A helical tyrosine, with a loop and a strand nearby, marks the site where this nanobody meets its target, an ABM domain-containing protein from Alphaproteobacteria. All structures and binding effects here are computed, and only experiments could confirm them.

Target: MSYAVWAEVPIKSEHFEAACEAVADIVVETRGEAGCHRFEPYRAADGSPTVLIHERWNDRAAFDFHHAQDYTRAVYRKYEDWLSGPVRIRELSDLSER

Starting nanobody: QLQLVETGGGLVKPGGSLRLSCVVSGFSFVSSQLAWVRQAPGKELEWVSSILIRIDFTYYEDSVKGRFTISTDNAKNTLYLQMSSLKPEDTAVYYCARTILNTGEIDYWGQGTQVTVSS

In silico complex, binder last:
Amino acid sequence: MSYAVWAEVPIKSEHFEAACEAVADIVVETRGEAGCHRFEPYRAADGSPTVLIHERWNDRAAFDFHHAQDYTRAVYRKYEDWLSGPVRIRELSDLSER
Amino acid sequence: QLQLVETGGGLVKPGGSLRLSCVVSGFSFVSSQLAWVRQAPGKELEWVSSILIRIDFTYYEDSVKGRFTISTDNAKNTLYLQMSSLKPEDTAVYYCARTILNTGEIDYWGQGTQVTVSS
């Protein structure tokens, strides 16, 4: 059974473009992880300075592996100074049992 | 039963250091986002620092960056705040708090521990 989340990362407006670039820069490496089924970062169409990510992993251990990677941790070091509020993470359950 | 218990407060001179502890029970420590918040006399609550424990992601209010370090000992279900280079304006009651992951709102906090920075 896979582990799915929706993540919201609120960013200070003056750092928002850099935050989008930082997460975009790790997409290829992240999707290359054996345990990654989905890693889809978004920005809101209304321009709100929040990085939004739809993620799906083999399991919680795959999620933990991704977060231990040097490239992921480099993004978090930048984000430490750029957050405008707490990170929000919502665990998801599939509506389809396929 | 759910508990957050702060210790480690005290009286310290400007420039000094203290380490606050918060022992947590009654909920999953590793799956939590925990925070330190503080309230100085006559002022509103001020967020100080947070940690999203599972992914070891820490972040800080601007005035404490470089001086305070939030950390955990997952084996002991304990949250820490190492405070250095303390200033009189850091004088407050410090609370350990849990935030709801999907909203960011505080749903539990402890009784608090007093930190007083004075010559």
């Amino acid at each position: 059974m896979s582990y799915a989340v929706w993540a919201e990362v609120p960013i200070k407006s003056e750092h928002f473009e850099a935050a989008c670039e930082a997460v975009a820069d790790i997409v290829v490496e992240t999707r290359g992880e054996a345990g990654c089924h989905r890693f889809e970062p978004y920005r809101a169409a209304d321009g709100s300075p929040t990085v939004l990510i739809h993620e799906r992993w083999n399991d919680r251990a795959a999620f933990d592996f991704h977060h231990a990677q040097d490239y992921t941790r480099a993004v978090y070091r930048k984000y430490e100074d750029w957050l405008s509020g707490p990170v929000r993470i919502r665990e998801l359950s599939d509506l389809s049992e396929r | 039963q759910l508990q957050l218990v702060e210790t480690g407060g005290g009286l310290v001179k400007p420039g000094g250091s203290l380490r606050l502890s918060c022992v947590v029970s009654g909920f999953s420590f590793v799956s939590s986002q925990l925070a330190w918040v503080r309230q100085a006399p006559g002022k509103e609550l001020e967020w100080v620092s947070s940690i999203l424990i599972r992914i070891d992601f820490t972040y800080y209010e601007d005035s404490v960056k470089g001086r305070f370090t939030i950390s955990t000992d997952n084996a002991k279900n304990t949250l820490y705040l190492q405070m250095s280079s303390l200033k009189p304006e850091d004088t407050a009651v410090y609370y350990c708090a849990r935030t709801i992951l999907n909203t960011g709102e505080i749903d539990y906090w402890g009784q608090g521990t007093q930190v007083t920075v004075s010559s």

Residues are numbered sequentially along each chain, not by an antibody scheme. Every replacement is in the binder.

Binder Asn102, in CDR3, rests against target Arg90. Judge the Asn102Glu mutant: does predicted binding drop?

Prediction: No, it climbs, and Glu102 is carried forward. The glutamate still touches Arg90, and binder Thr58 gains a hydrogen bond to target Glu80. A negative charge probably suits the neighbouring arginine, although no salt bridge appears.

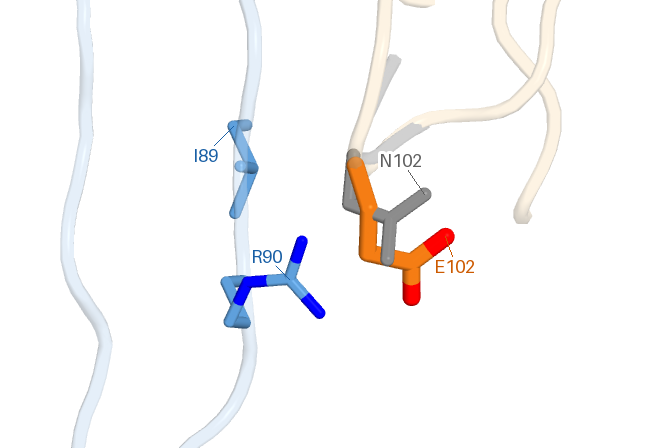
Asn102Glu beside target Ile89 and Arg90, with the old side chain gray, the new one orange and target residues blue. In every panel, a dashed line is a polar contact in that particular model; the text goes by what most predictions agree on, which may be fewer bonds.

Binder Gln33, in CDR1, hydrogen-bonds to the backbone of target Val87, while binder Glu102 touches target Arg90. Does Gln33Asp+Glu102Tyr enhance binding?

Prediction: No, it greatly reduces computed binding, and both replacements are dropped. The mutant cannot be placed reliably on the target. Aspartate's side chain normally cannot donate a hydrogen bond, and tyrosine lacks glutamate's charge, so either or both could be responsible.

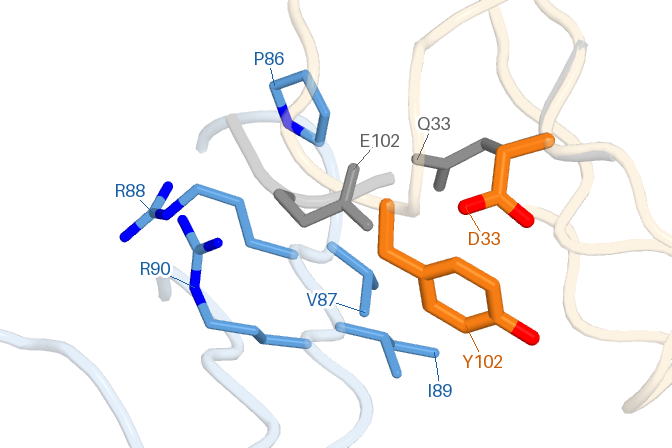
Gln33Asp+Glu102Tyr laid onto the earlier design's pose, with target Pro86 through Arg90.

Would Glu102Trp, changing only the residue against target Arg90, bind less well than the best design so far?

Prediction: Yes, less well, so Glu102 stays. Tryptophan also lies against Arg90, as aromatic rings often do with arginine, which suggests that opposite charge serves better here than a broad surface.

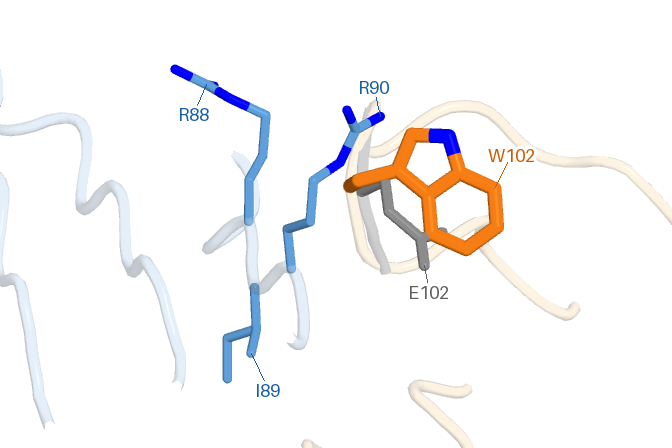
Glu102Trp with target Arg88, Ile89 and Arg90.

Binder Leu52, in CDR2, contacts target Val87. Does Leu52Phe favour binding or disfavour it?

Prediction: It disfavours it, and leucine remains. The ring meets target Ile89 instead of Val87, and binder Thr58 loses its hydrogen bond to target Glu80. A rigid ring may fit these branched hydrophobic side chains less comfortably than leucine does.

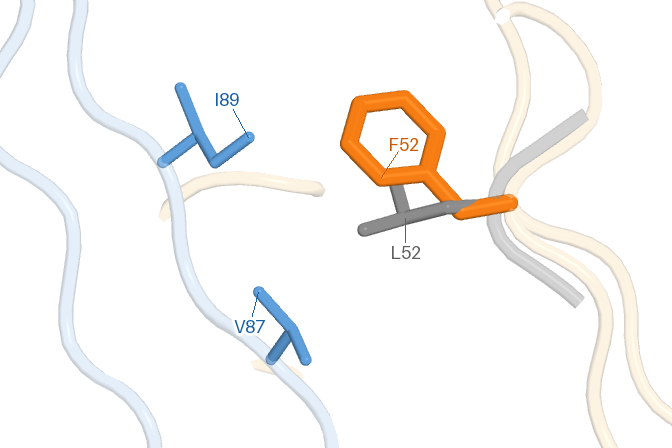
Leu52Phe with target Val87 and Ile89.

Binder Phe57, in CDR2, sits among target Tyr76, Tyr79, Leu83 and Val87. Judge the Phe57Leu mutant: does binding drop?

Prediction: No, modelled binding climbs, and Leu57 joins the design. Leucine keeps all those neighbours except Tyr79. Binder Gln33 and framework Trp47 now reach target Pro86, while binder Tyr59 gains target Ser84 but gives up its contact with target Glu80 and its hydrogen bond to the Val87 backbone. The smaller hydrophobic side chain may let the binder settle more snugly against the target's loop.

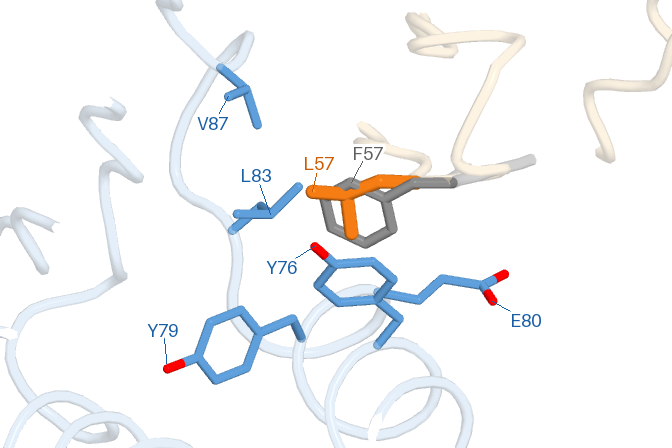
Phe57Leu with target Tyr76, Tyr79, Glu80, Leu83 and Val87.

Binder Arg54, in CDR2, forms a salt bridge with target Asp64 and touches target Phe63 and the similarly charged Arg60. Does Arg54Trp enhance binding?

Prediction: No, it reduces binding, so Arg54 is retained. Tryptophan contacts target Phe63 and Ile89, but the salt bridge is gone, and binder Trp47, Leu52 and Ile55 lose contacts too. Pairing with Asp64 apparently outweighs any repulsion from Arg60.

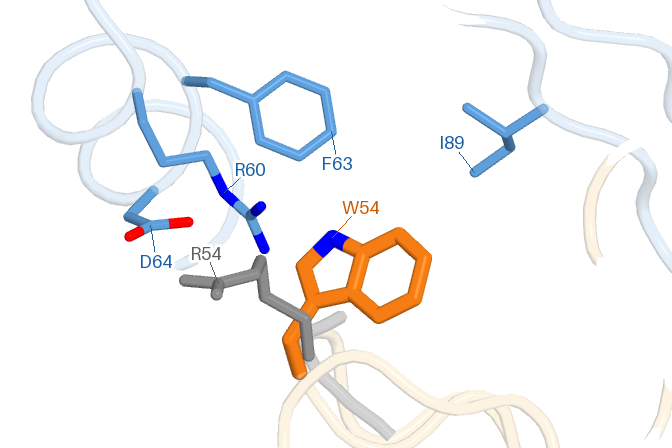
Arg54Trp with target Arg60, Phe63, Asp64 and Ile89.

Binder Ile55, in CDR2, nestles against target Phe63, His67 and Tyr76, and its backbone hydrogen-bonds to target Arg73. Would Ile55Phe bind less well than the best design so far?

Prediction: Yes, weaker binding is expected, and Ile55 stays. Phenylalanine keeps the aromatic neighbours and adds target Ile89, but loses the bond to Arg73. Binder Tyr59 recovers its earlier contacts, while binder Trp47, Leu52 and Arg54 shed some of theirs. The larger ring seems to nudge the surrounding interface out of place.

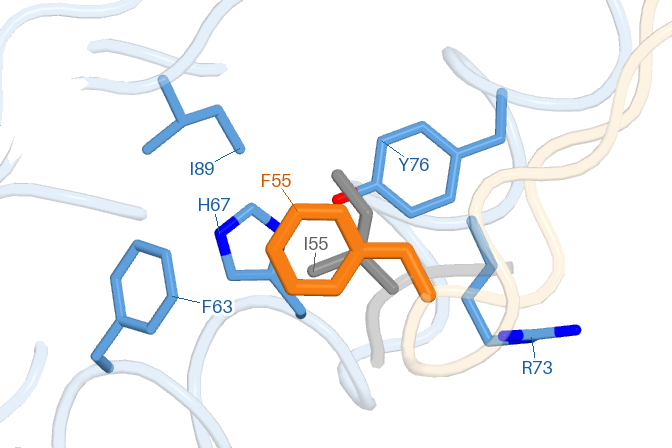
Ile55Phe with target Phe63, His67, Arg73, Tyr76 and Ile89.

In CDR2, binder Asp56 holds target Arg73 through a salt bridge and a backbone hydrogen bond, and binder Thr58 touches target Glu80. Does Asp56Ser+Thr58Lys favour binding or disfavour it?

Prediction: It favours it, and both replacements are carried forward. Ser56 keeps the backbone bond without the salt bridge, Lys58 lies against Glu80, and binder Tyr60 loses touch with that glutamate. Lysine's positive charge may complement Glu80, but neither replacement is tested alone, so the credit belongs to the pair.

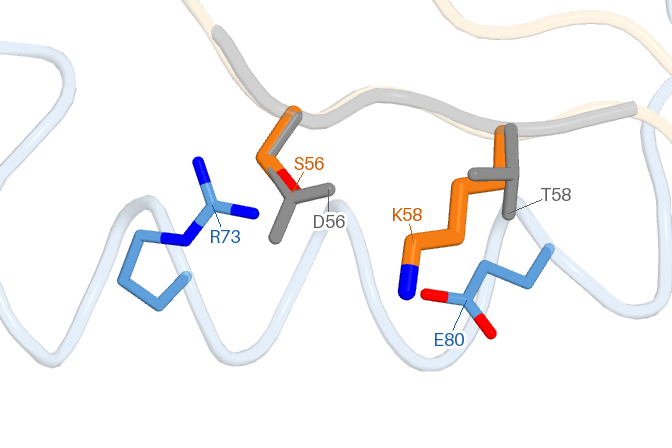
Asp56Ser+Thr58Lys with target Arg73 and Glu80.

Binder Ile55 still meets target Phe63, His67 and Tyr76 and bonds to target Arg73. Judge the Ile55Met mutant: does binding drop?

Prediction: Yes, it drops, and methionine is set aside. It touches the same aromatic residues, but the backbone bonds from binder positions 55 and 56 to Arg73 disappear, and binder Lys65 no longer leans on target Asp81. Isoleucine's stiffer, branched shape may hold this stretch of CDR2 in position.

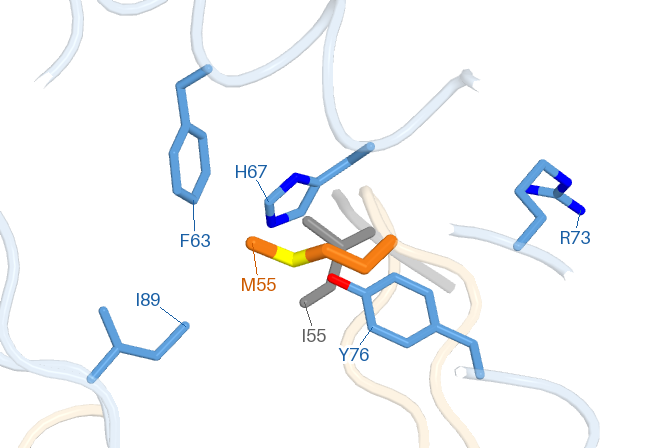
Ile55Met with target Phe63, His67, Arg73, Tyr76 and Ile89.

Does Glu102Gly, which removes the side chain lying against target Arg90, enhance binding?

Prediction: No, it reduces binding, and Glu102 is kept. Glycine's backbone hydrogen-bonds to Arg90 and to the backbone of target Ile89, while binder Ile55 and Ser56 lose their bonds to target Arg73. The new bonds apparently do not repay those losses, the missing charge and the added flexibility.

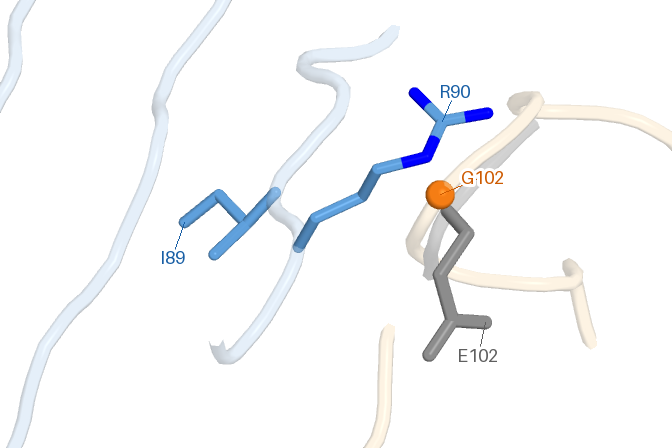
Glu102Gly with target Ile89 and Arg90.

Binder Tyr59, in CDR2, stretches along the target loop of Leu83, Ser84, Gly85 and Pro86. Would Tyr59Leu bind less well than the best design so far?

Prediction: Yes, far less well, so Tyr59 remains. Leucine reaches only Leu83 and Gly85. Binder Trp47 and Leu52 part from target Pro86 and Ile89, respectively, and binder Ile55 loses its bond to target Arg73. A broad, flat ring probably covers this loop in a way that leucine cannot.

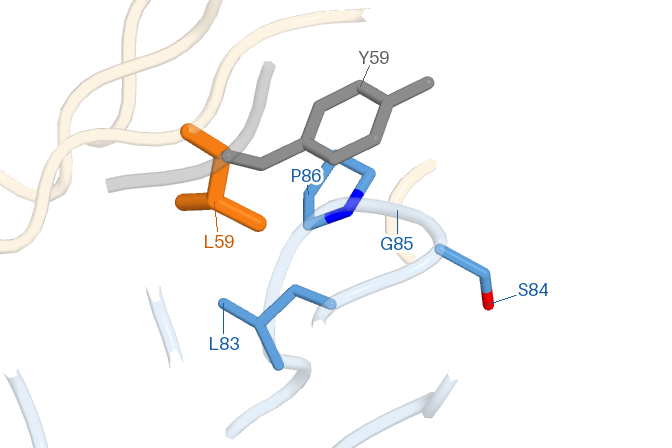
Tyr59Leu with target Leu83, Ser84, Gly85 and Pro86.

Binder Gln33 touches target Pro86 and bonds to the target's Val87 backbone, while binder Lys58 contacts target Glu80. Does Gln33Met+Lys58Ser favour binding or disfavour it?

Prediction: It disfavours it, and neither replacement is kept. Methionine touches Val87 without the hydrogen bond. Ser58 bonds through its backbone to Glu80, which binder Leu57 now also meets, but binder Trp47, Leu52 and Tyr59 lose contacts. The cost could come from the missing amide, the missing charge or both.

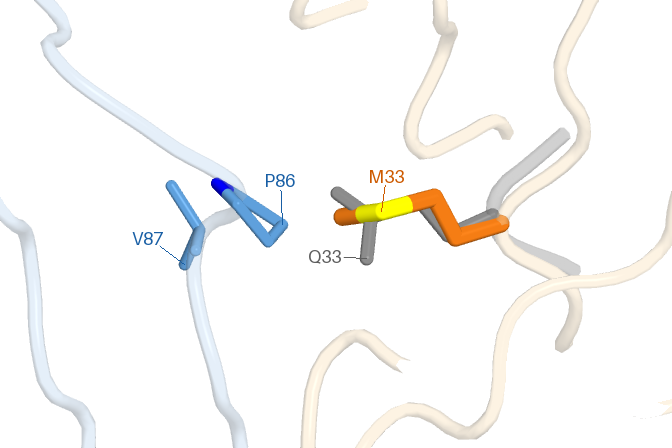
Gln33Met with target Pro86 and Val87.

Does Ile55Asn, at the position that meets target Phe63, His67, Tyr76 and Arg73, enhance binding?

Prediction: No, it sharply reduces computed binding, and Ile55 stays. No dependable bound arrangement emerges, so there are no new contacts to describe. Asparagine is close to isoleucine in size, but its polar amide is probably costly to bury among aromatic rings.

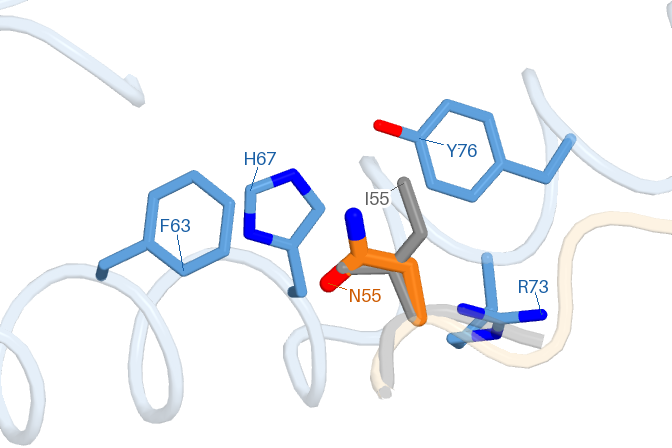
Ile55Asn laid onto the earlier design's pose, with target Phe63, His67, Arg73 and Tyr76.

Judge Gln33Phe, which replaces the glutamine touching target Pro86 and bonded to the target's Val87 backbone: does binding drop?

Prediction: Yes, it drops steeply, and Gln33 is retained. The ring touches both residues but cannot form the hydrogen bond. Binder Tyr59 and Leu101 gain contacts, while binder Trp47, Leu52 and Ile55 lose some. Extra bulk and an unpaired backbone group on the target may both contribute.

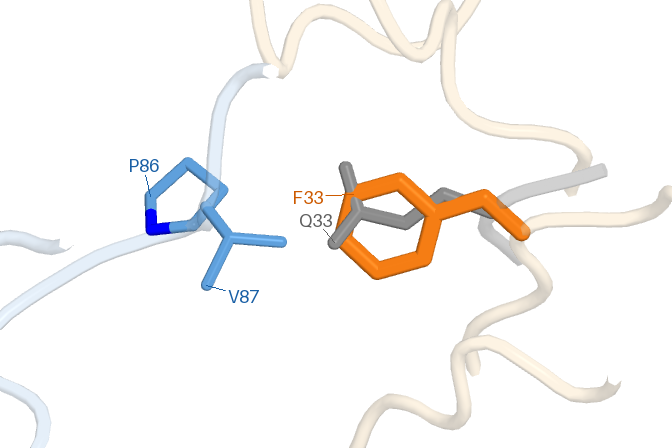
Gln33Phe with target Pro86 and Val87.

Would Gln33Tyr, in place of that same glutamine beside target Pro86 and Val87, bind less well than the best design so far?

Prediction: Yes, far less well, so glutamine stays. Tyrosine preserves both the Pro86 contact and the hydrogen bond to Val87, and binder Leu101 gains side contact with target Ile89. The contacts do not explain this result. Perhaps the bond helps only when made by a side chain of glutamine's size and flexibility.

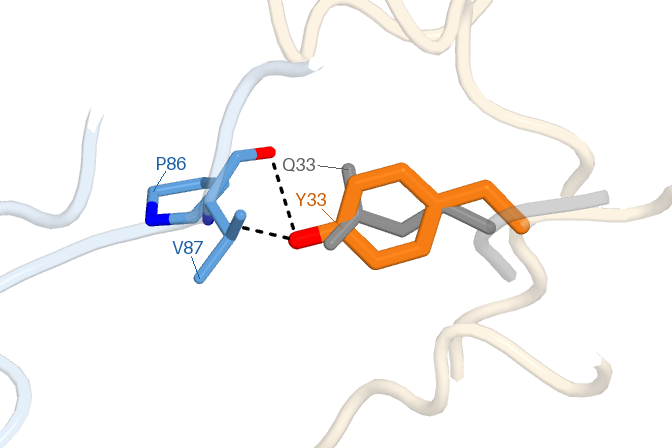
Gln33Tyr with target Pro86 and Val87.

Does Gln33Val, which shortens the side chain reaching target Pro86 and Val87, favour binding or disfavour it?

Prediction: It strongly disfavours it, and valine is not adopted. Val33 makes no consistent contact with the target. Binder Lys58 gains a backbone bond to target Glu80 and binder Leu101 rests on target Ile89, but binder Trp47, Leu52 and Tyr59 lose contacts. Valine seems too short, and it has no polar group to offer the target's backbone.

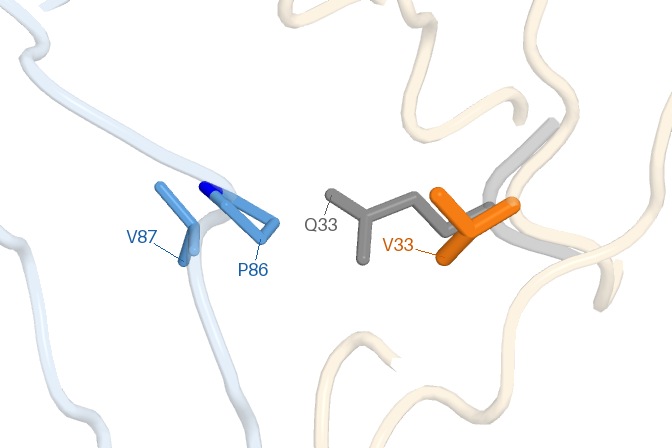
Gln33Val with target Pro86 and Val87.

The best design overall carries Asp56Ser+Phe57Leu+Thr58Lys+Asn102Glu. It is predicted to bind far better than the starting nanobody, and its interface is modelled with confidence.

Final nanobody: QLQLVETGGGLVKPGGSLRLSCVVSGFSFVSSQLAWVRQAPGKELEWVSSILIRISLKYYEDSVKGRFTISTDNAKNTLYLQMSSLKPEDTAVYYCARTILETGEIDYWGQGTQVTVSS

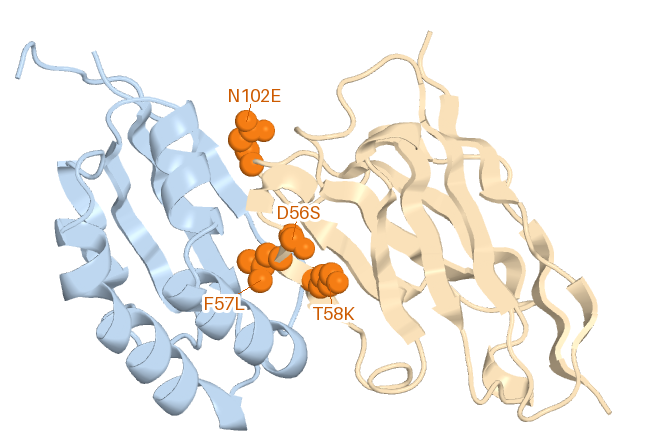
The whole final complex, with the target pale blue, the binder pale orange and the side chains that differ from the start as orange spheres.

What does this target want from a binder? The predictions favour an interface carried mainly by CDR2. That means Ile55 against target Phe63, His67 and Tyr76, leucines at binder positions 52 and 57 around target Val87, and the ring of binder Tyr59 across the target loop from Leu83 to Pro86. From CDR1, they favour a slender glutamine at position 33, hydrogen-bonded to the Val87 backbone.

Around this core they favour complementary charges: binder Arg54 with target Asp64, binder Glu102 by target Arg90 and, together with Ser56, binder Lys58 by target Glu80. The best design also makes backbone hydrogen bonds from its Ile55 and Ser56 to target Arg73, and from its Leu101 to target Ile89.

On the binder, the predictions argue against aromatic rings at 33, 52, 54, 55 and 57, and against tryptophan or glycine at 102 or methionine at 55. The heaviest predicted penalties for single replacements come from a ring or valine at 33, asparagine at 55 and leucine at 59.